# An antibody Fv against Asgard group 50S ribosomal protein L38e

Target, L38e: MPSEITKDRLEEIIQLTIDQNGELRTKRHKGDIKLKFRTKKKLYTIKLPLKEAEAIINDLSSKIDVVGFS

Starting Fv: VH: QVQLVQSGAEVKKPGASVKVSCKASGYISPLATINWVRQAPGQGLEWMGWILVSTGATNYAQKVQGRVTMTADTSTSTAYMDLRSLRSDDTAVYYCARRVLSLSPGGVSAMDVWGQGTTVTVSS VL: DIVMTQTPLSLSVTPGQPASISCKSSQSLEVSFGHQRLYWYLQKPGQPPQLLIYEASNRFSGVPDRFSGSGSGTDFTLKISRVEAEDVGIYYCMQDNGKTSTFGQGTKVEIK

Predicted complex (target, then binder):
């Protein structure tokens, strides 16, 4: 069951995803990237401006499995 | 406003161990890593490894793999680097540095805050 | 392992003159979206290193605009347009691929 989050929970959800050996999937839209954090039983989502999302993806690429990047 | 304050100088004999502490004053994101970098006298900077504060996950430089243990105590905001089986060529200044993730357009993901350094001298 | 090679290893510069430092990596430092995982540090005498340039070309907060970084892939350059006495120290390039970090050998900059 997807759960859309705001930026104030992003750090929490990143930590949860790392702790559970989860996955990060991304979907590019016009001007934005949707980040999808797959944990054991929940999918957390957030849409961010392109530059913010790019920086986060690059920071996480060695710490979380990035799957289905598009 | 974050500062990293390291423990004081150490003098050790070959074969001993040293444990250097790095205490943060102020907020450190649980997603930050604490990196350890050393510098032998008259030499360049050598990265030793990092610890991810939130999980305790580590990655060590190959040259020190098997001799180093990095830990963090979140209740005291203190990271530790324990180097064992010391040799004379471990004589160096040891620095800790934090690296944060970029969570906003103004954020910088880099080793931006460094401790003052801890001199470790290994001599007979 | 990524090898970082700096040239020159030593510079002696007349005040007010430019300086240029080259950093070459054994592998491309480009990551997704064209970002370059290349960083420049200055270590002034008796001090810990301080960040100058992040991601190849961005000046860190408080760094004077006489410092500029450029390059991509495997070739990077730090330029100081007019060297001042306070710029004396050892300059390091560093790669940070998220798993490991590697410093170049350092470039000592002196005033003659």
């Amino acid at each position: 069951m997807p759960s859309e989050i705001t930026k104030d929970r992003l750090e929490e959800i990143i930590q949860l995803t790392i702790d559970q050996n989860g996955e990060l999937r991304t979907k590019r839209h016009k001007g934005d990237i949707k980040l999808k954090f797959r944990t054991k039983k929940k999918l957390y989502t957030i849409k961010l401006p392109l530059k913010e999302a790019e920086a986060i993806i690059n920071d996480l690429s060695s710490k979380i499995d990035v799957v289905g990047f598009s | 406003q974050v500062q990293l304050v390291q423990s004081g100088a150490e003098v050790k004999k070959p074969g001993a161990s040293v444990k250097v502490s790095c205490k943060a004053s102020g907020y450190i994101s649980p997603l930050a890593t604490i990196n350890w970098v050393r510098q032998a006298p008259g030499q360049g900077l050598e990265w030793m490894g990092w610890i991810l504060v939130s999980t305790g996950a580590t990655n060590y430089a190959q040259k020190v793999q098997g001799r180093v243990t990095m830990t963090a105590d979140t209740s005291t905001s203190t990271a530790y680097m324990d180097l064992r089986s010391l040799r004379s060529d471990d004589t160096a200044v040891y620095y800790c540095a934090r690296r944060v993730l970029s969570l906003s357009p103004g954020g910088v993901s880099a080793m931006d805050v460094w401790g003052q350094g801890t001199t470790v001298t290994v001599s007979s | 392992d990524i090898v970082m090679t700096q040239t020159p290893l030593s510079l002696s510069v007349t005040p007010g003159q430019p300086a240029s430092i080259s950093c070459k990596s054994s592998q491309s430092l480009e990551v997704s979206f064209g970002h370059q995982r290349l960083y420049w540090y200055l270590q002034k005498p008796g001090q810990p290193p301080q960040l100058l340039i992040y991601e190849a070309s961005n000046r860190f907060s408080g760094v004077p605009d006489r410092f500029s970084g450029s390059g991509s892939g495997t070739d990077f350059t730090l330029k100081i347009s007019r060297v001042e006495a306070e710029d004396v120290g050892i300059y390091y390039c560093m790669q940070d691929n998220g798993k490991t970090s590697t410093f170049g050998q350092g470039t000592k900059v002196e005033i003659k």

The site lay mainly on two helical stretches of the target, Glu11 to Asp19 and Leu50 to Lys63, which mix charged and polar side chains with leucines and isoleucines. It also took in strand residues Arg28 and Ile33 and loop residues Asn21, Ile64 and Asp65. Numbering runs sequentially along each chain and follows no antibody scheme.

Every structure and binding outcome here was predicted by computation, and none was measured. Each variant was compared with the baseline, the best design up to that point. The first baseline was the starting Fv, which could not be placed reliably on the target.

## CDR loops of both chains

All told, the variant with heavy-chain R99E and light-chain H35Y was predicted to bind more weakly. It reversed a charge in CDR-H3 and enlarged a ring in CDR-L1. Neither design had a trustworthy pose, so contacts could not explain the loss.

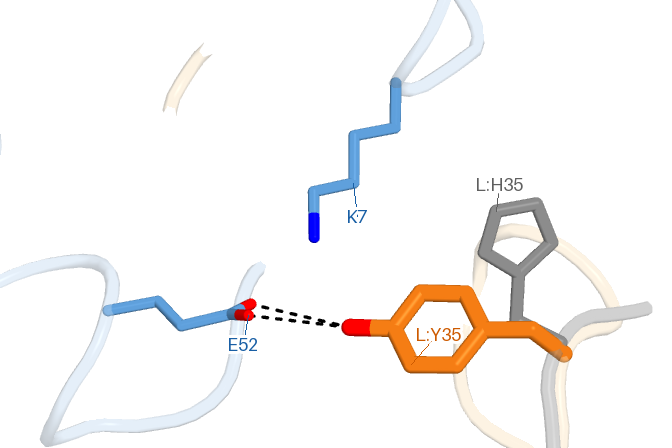
Light-chain H35Y with target Lys7 and Glu52, the old binder laid onto the new pose (old side chain gray, new one orange, target residues blue). Only one of the repeated predictions is pictured each time, with dashes for its possible hydrogen bonds; some don't hold up in repeat predictions, and the text doesn't count them.

Against the baseline, heavy-chain S102F with light-chain S32Q tied on predicted affinity. One serine became aromatic and the other a longer amide, and the Fv's placement remained uncertain.

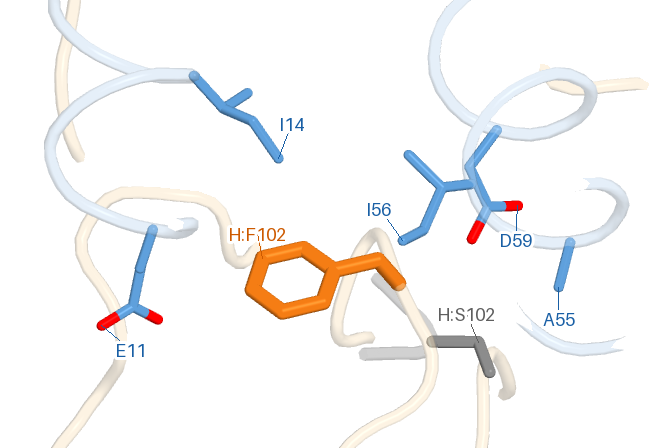
Heavy-chain S102F with target Glu11, Ile14, Ile56 and Asp59.

With heavy-chain L52H/T55L and light-chain K99D, modelled binding stayed put. Rearranging polarity in CDR-H2 while reversing a CDR-L3 charge produced no settled pose.

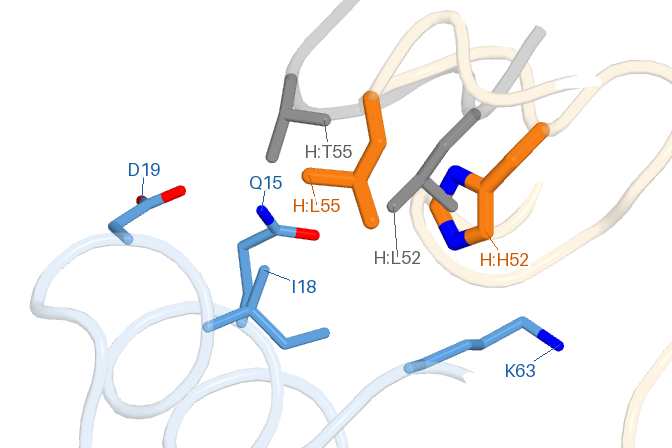
Heavy-chain L52H/T55L with target Gln15, Ile18, Asp19 and Lys63.

The short version for light-chain V31N: worse predicted binding. This lone change suggested that valine suited the position better than a polar amide, though there were no dependable contacts to show why.

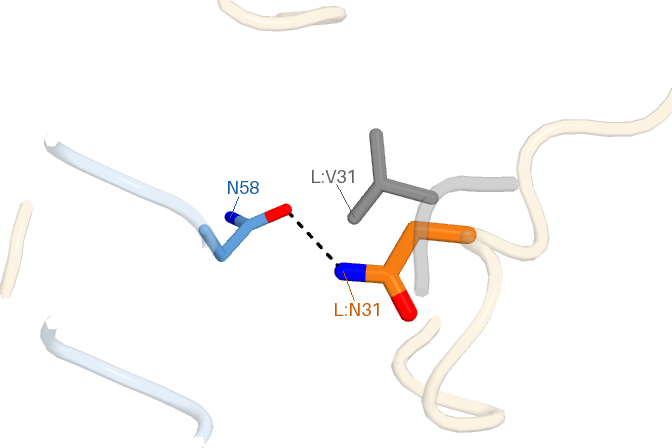
Light-chain V31N with target Asn58.

For heavy-chain S29N/L31F/L52V, computed binding was lower. Two CDR-H1 side chains grew and one in CDR-H2 shrank, but the pose was unresolved and none could be singled out.

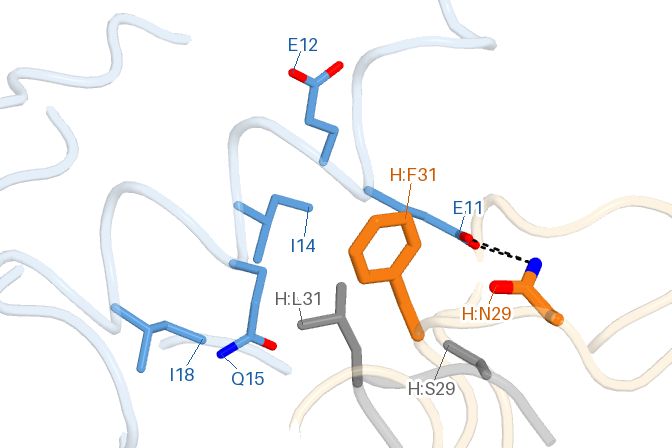
Heavy-chain S29N/L31F with target Glu11, Ile14, Gln15 and Ile18.

All told, the light-chain G98A variant was predicted to bind no differently. An extra methyl group in CDR-L3 did not settle the pose, and the starting Fv remained the baseline.

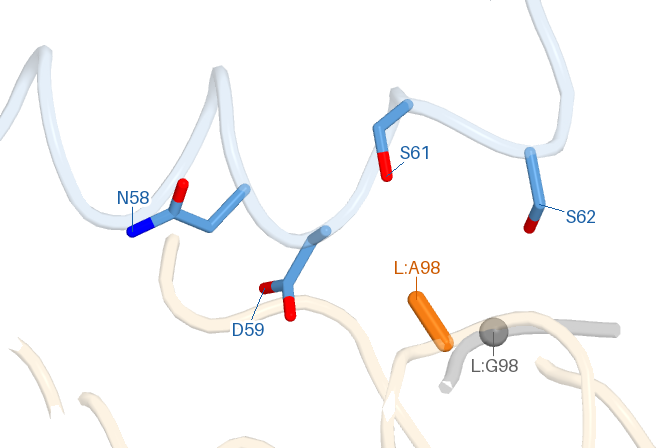
Light-chain G98A with target Asn58, Asp59, Ser61 and Ser62.

Against the baseline, light-chain S32F/G98A won on predicted affinity by a wide margin. The Fv now had a defined pose, with light-chain Phe32 lying against target Ile57, Val66, Val67 and Gly68, a nonpolar patch better suited to a ring than to a serine hydroxyl. Light-chain Ala98 made no lasting target contact and had been neutral alone, so S32F probably drove the gain, although the two may have cooperated. Both changes were carried forward.

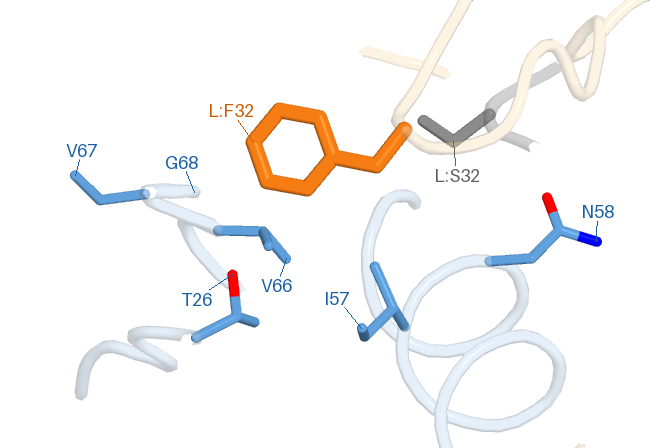
Light-chain S32F with target Ile57, Val66, Val67 and Gly68.

## The heavy chain near target Gln15 and Lys63

With heavy-chain L31I/T55V, predicted binding went down sharply. Heavy-chain Ile31 touched target Glu11, Ile14 and Gln15, as the leucine had, while Val55 met target Ile18 in place of the threonine's Gln15 and Asp19. The pose shifted: heavy-chain Tyr27 and Ser29 gained hydrogen bonds to target Glu11, but heavy-chain Trp50 left target Ile18 and Lys63, and heavy-chain Thr33 also left Lys63. The lost packing may have outweighed the new bonds.

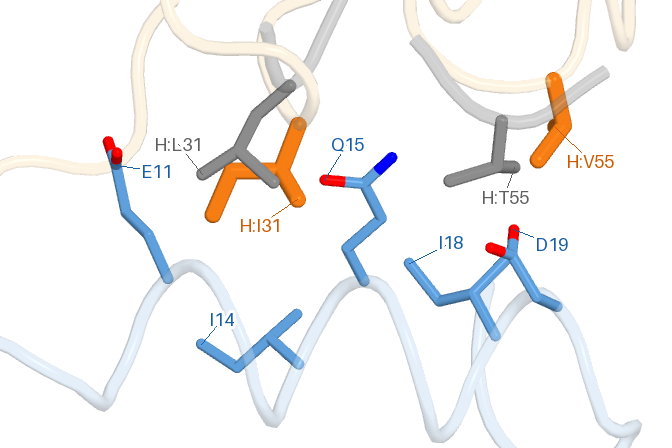
Heavy-chain L31I/T55V with target Glu11, Ile14, Gln15, Ile18 and Asp19.

For heavy-chain R99L, computed binding was much higher. The arginine had hydrogen-bonded to target Ser62, but it also held a positive charge near target Lys63. Leucine only grazed that lysine, so relief of repulsion was a likelier cause than new packing. R99E had also removed the positive charge, but it added a negative one and came with another change in an Fv lacking a settled pose. Leu99 joined the baseline.

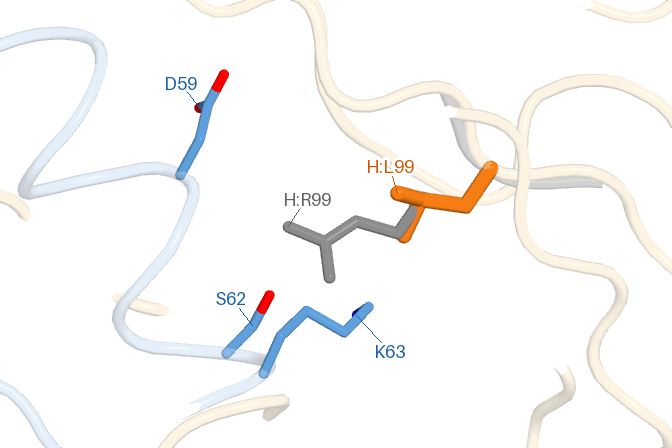
Heavy-chain R99L with target Asp59, Ser62 and Lys63.

The short version for heavy-chain T55V with light-chain V31I: far worse predicted binding. Heavy-chain Thr55 had rested on target Gln15 and Asp19 and hydrogen-bonded to the latter, while light-chain Val31 sat against target Ser61. The variant could not be placed reliably. The missing hydroxyl, the bulkier isoleucine or both might have been responsible.

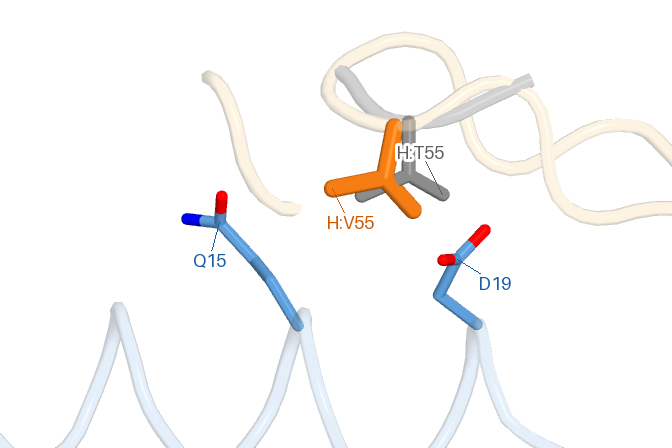
Heavy-chain T55V with target Gln15 and Asp19, the variant laid onto the earlier design's pose.

## CDR-H3 and its flanking loops

All told, the heavy-chain L103W variant was predicted to bind far more weakly. The leucine had nestled against target Ile14, Ile56 and Asp59. Tryptophan kept the isoleucine contacts and the backbone hydrogen bond to Asp59, reached target Leu10 and Glu11, and hydrogen-bonded to target Glu52. Despite further gains nearby, heavy-chain Pro105 lost target Lys51 and Ala55, and heavy-chain Leu101 lost target Lys63. The large indole seemed to fit at the expense of the surrounding loop.

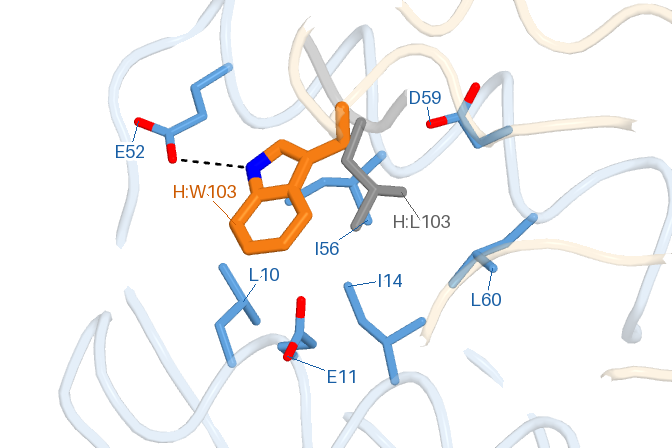
Heavy-chain L103W with target Leu10, Ile14, Glu52, Ile56 and Asp59.

Against the baseline, heavy-chain S102P/L103F/S104T lost heavily on predicted affinity. Pro102 lay against target Ala55 and Asp59, and Phe103 against target Glu11, Ile14 and Ile56, but both positions gave up their backbone hydrogen bonds to Asp59. Thr104 lost the serine's faint contact with target Ala55 and Asp59. Proline has no backbone NH to donate, and a looser hold on the aspartate was a plausible cause, though no change was isolated.

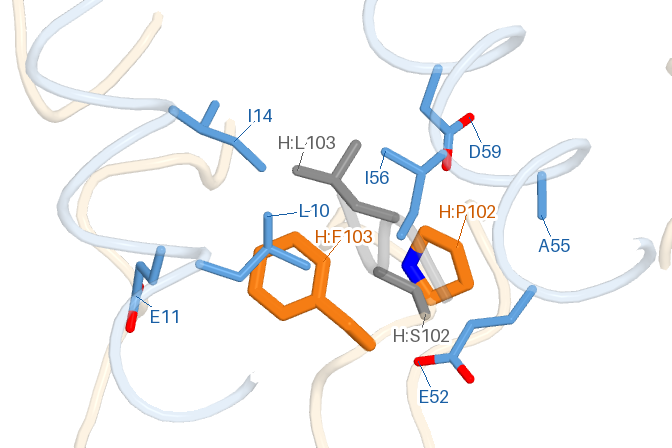
Heavy-chain S102P/L103F with target Ile14, Ala55, Ile56 and Asp59, the old binder laid onto the new pose.

With heavy-chain W50Q and light-chain F32N, modelled binding fell steeply. Heavy-chain Trp50 had covered target Ile18 and Lys63, whereas glutamine found no stable partner on the target. Light-chain Asn32 traded the nonpolar patch around target Ile57 for hydrogen bonds to target Asn58, and the pose moved. The amides apparently could not replace the aromatic packing, but each one's share of the loss was unknown.

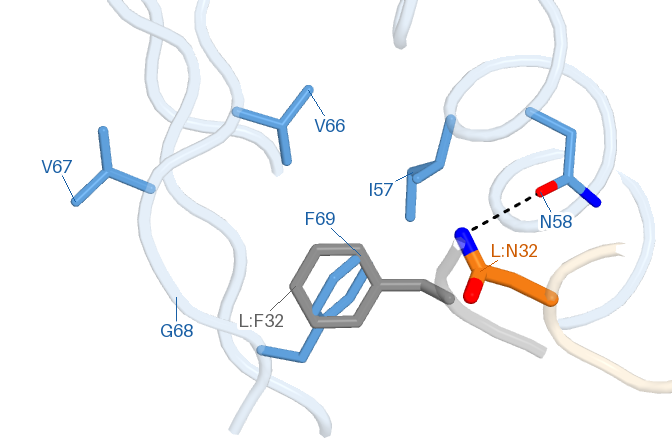
Light-chain F32N with target Ile57, Asn58, Val66 and Val67.

The short version for heavy-chain L99Y/L103F: worse predicted binding. Tyr99 only brushed target Ser62 and Lys63. Phe103 kept the leucine's contacts, including the backbone bond to target Asp59, and added target Leu60. These contacts did not explain the decline.

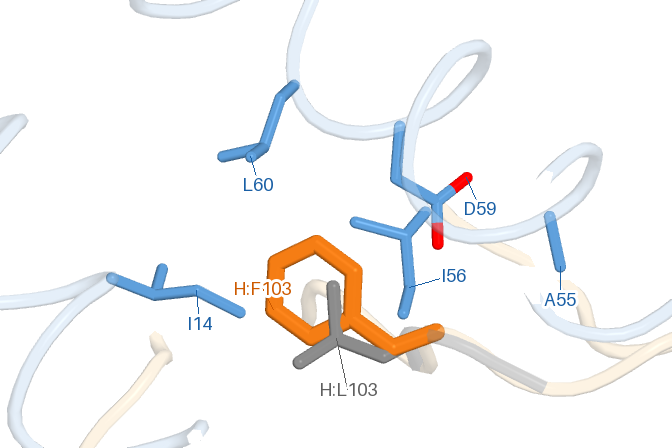
Heavy-chain L103F with target Ile14, Ile56, Asp59 and Leu60.

## CDR-L1 and the heavy-chain flank

For light-chain F32P, computed binding was steady. Proline kept the phenylalanine's contact with target Ile57 and gave up target Val66, Val67 and Gly68. Nonpolar contact with Ile57 may have been the part that mattered, or a stiffer loop may have offset the lost surface. The baseline kept Phe32.

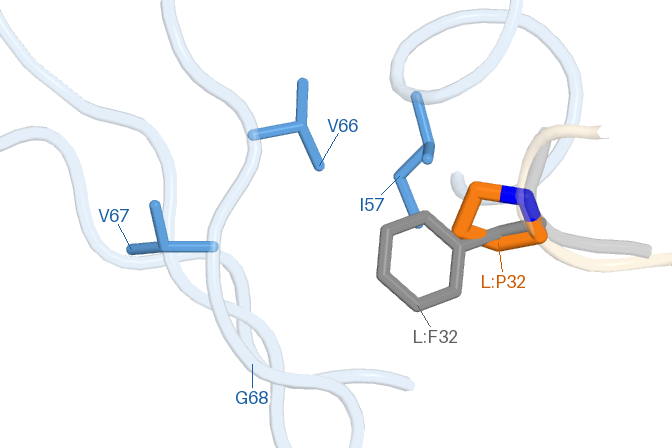
Light-chain F32P with target Ile57, Val66, Val67 and Gly68.

All told, the variant with heavy-chain T55V and light-chain F33P was predicted to bind much more weakly. It had no dependable pose. The changes removed both the hydroxyl at heavy-chain 55, beside target Asp19, and a ring that had lain against target Leu50, Glu54 and Ile57. Losing that ring could have unseated CDR-L1, but the two effects were not separated.

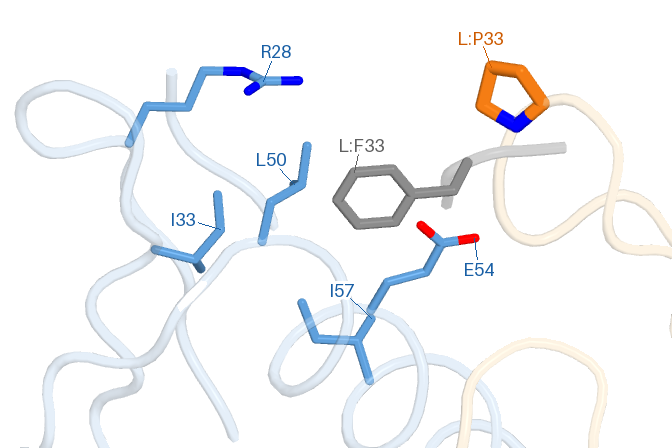
Light-chain F33P with target Leu50, Glu54 and Ile57, the variant laid onto the earlier design's pose.

Against the baseline, heavy-chain T33F/T55V with light-chain F32P won on predicted affinity, and all three changes were kept. Heavy-chain Phe33 met target Lys63 as the threonine had, perhaps covering more of the lysine's aliphatic stem. Heavy-chain Val55 stayed on target Gln15 and Asp19 without the hydrogen bond, and light-chain Pro32 again retained only target Ile57. Heavy-chain Pro30 gained contact with target Glu11 and a backbone bond to target Gln15, which heavy-chain Leu52 also reached, while heavy-chain Leu101 lost target Lys63.

T33F was never tried alone, so the gain belonged to the combination. Valine at heavy-chain 55 was tolerated here, which cautioned against blaming it alone for the earlier losses.

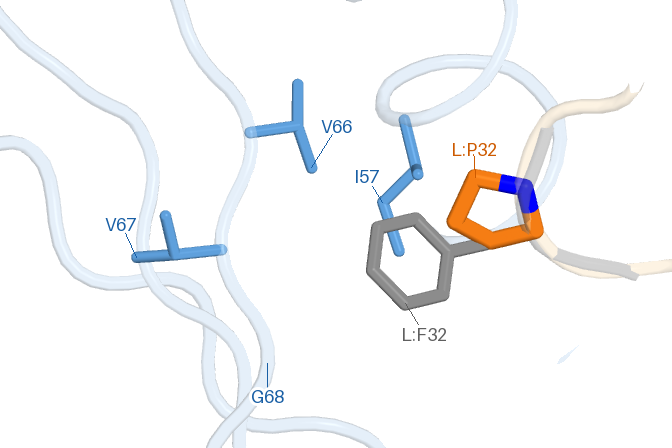
Light-chain F32P beside target Ile57, Val66, Val67 and Gly68.

## The whole interface

The best design carried heavy-chain T33F/T55V/R99L and light-chain S32P/G98A. It had a confidently modelled interface and was predicted to bind far better than the starting Fv.

Final Fv: VH: QVQLVQSGAEVKKPGASVKVSCKASGYISPLAFINWVRQAPGQGLEWMGWILVSVGATNYAQKVQGRVTMTADTSTSTAYMDLRSLRSDDTAVYYCARLVLSLSPGGVSAMDVWGQGTTVTVSS VL: DIVMTQTPLSLSVTPGQPASISCKSSQSLEVPFGHQRLYWYLQKPGQPPQLLIYEASNRFSGVPDRFSGSGSGTDFTLKISRVEAEDVGIYYCMQDNAKTSTFGQGTKVEIK

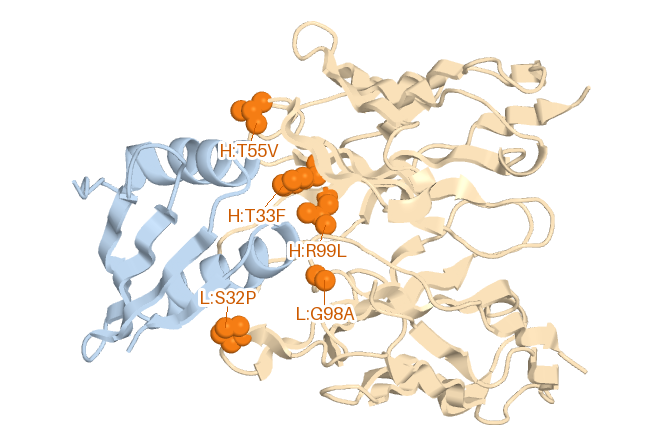
The final complex, with the target pale blue, the binder pale orange and side chains that differ from the start as orange spheres.

In the heavy chain, the predictions favored leucine at 103 against target Ile14 and Ile56, with target Asp59 held by the backbone of 102 and 103 and by Ser109. Around target Lys63 they favored uncharged, nonpolar neighbors: leucine at 99, phenylalanine at 33 as part of a combination, and tryptophan at 50, which shared target Ile18 with heavy-chain Leu52. Position 55 accepted threonine or, depending on context, valine.

In the light chain, they favored phenylalanine or proline at 32 against target Ile57, valine at 31 against target Ser61, and a retained Phe33, which finally lay on target Arg28, Ile33, Leu50 and Glu54. Polar contacts completed the model, although none was tested alone. Light-chain His35, Arg37 and Glu55 hydrogen-bonded to target Asn58, and light-chain Lys99 formed a salt bridge with target Asp65.

The clearest things to avoid were a positive charge at heavy-chain 99, tryptophan at heavy-chain 103 and asparagine at light-chain 31. Combined changes also argued against disturbing the CDR-H3 backbone near target Asp59, putting phenylalanine at heavy-chain 103, or stripping the rings from heavy-chain Trp50 and light-chain Phe33. Overall, the predictions favored well-fitted nonpolar side chains around an intact set of hydrogen bonds, and extra contacts alone did not ensure better computed binding.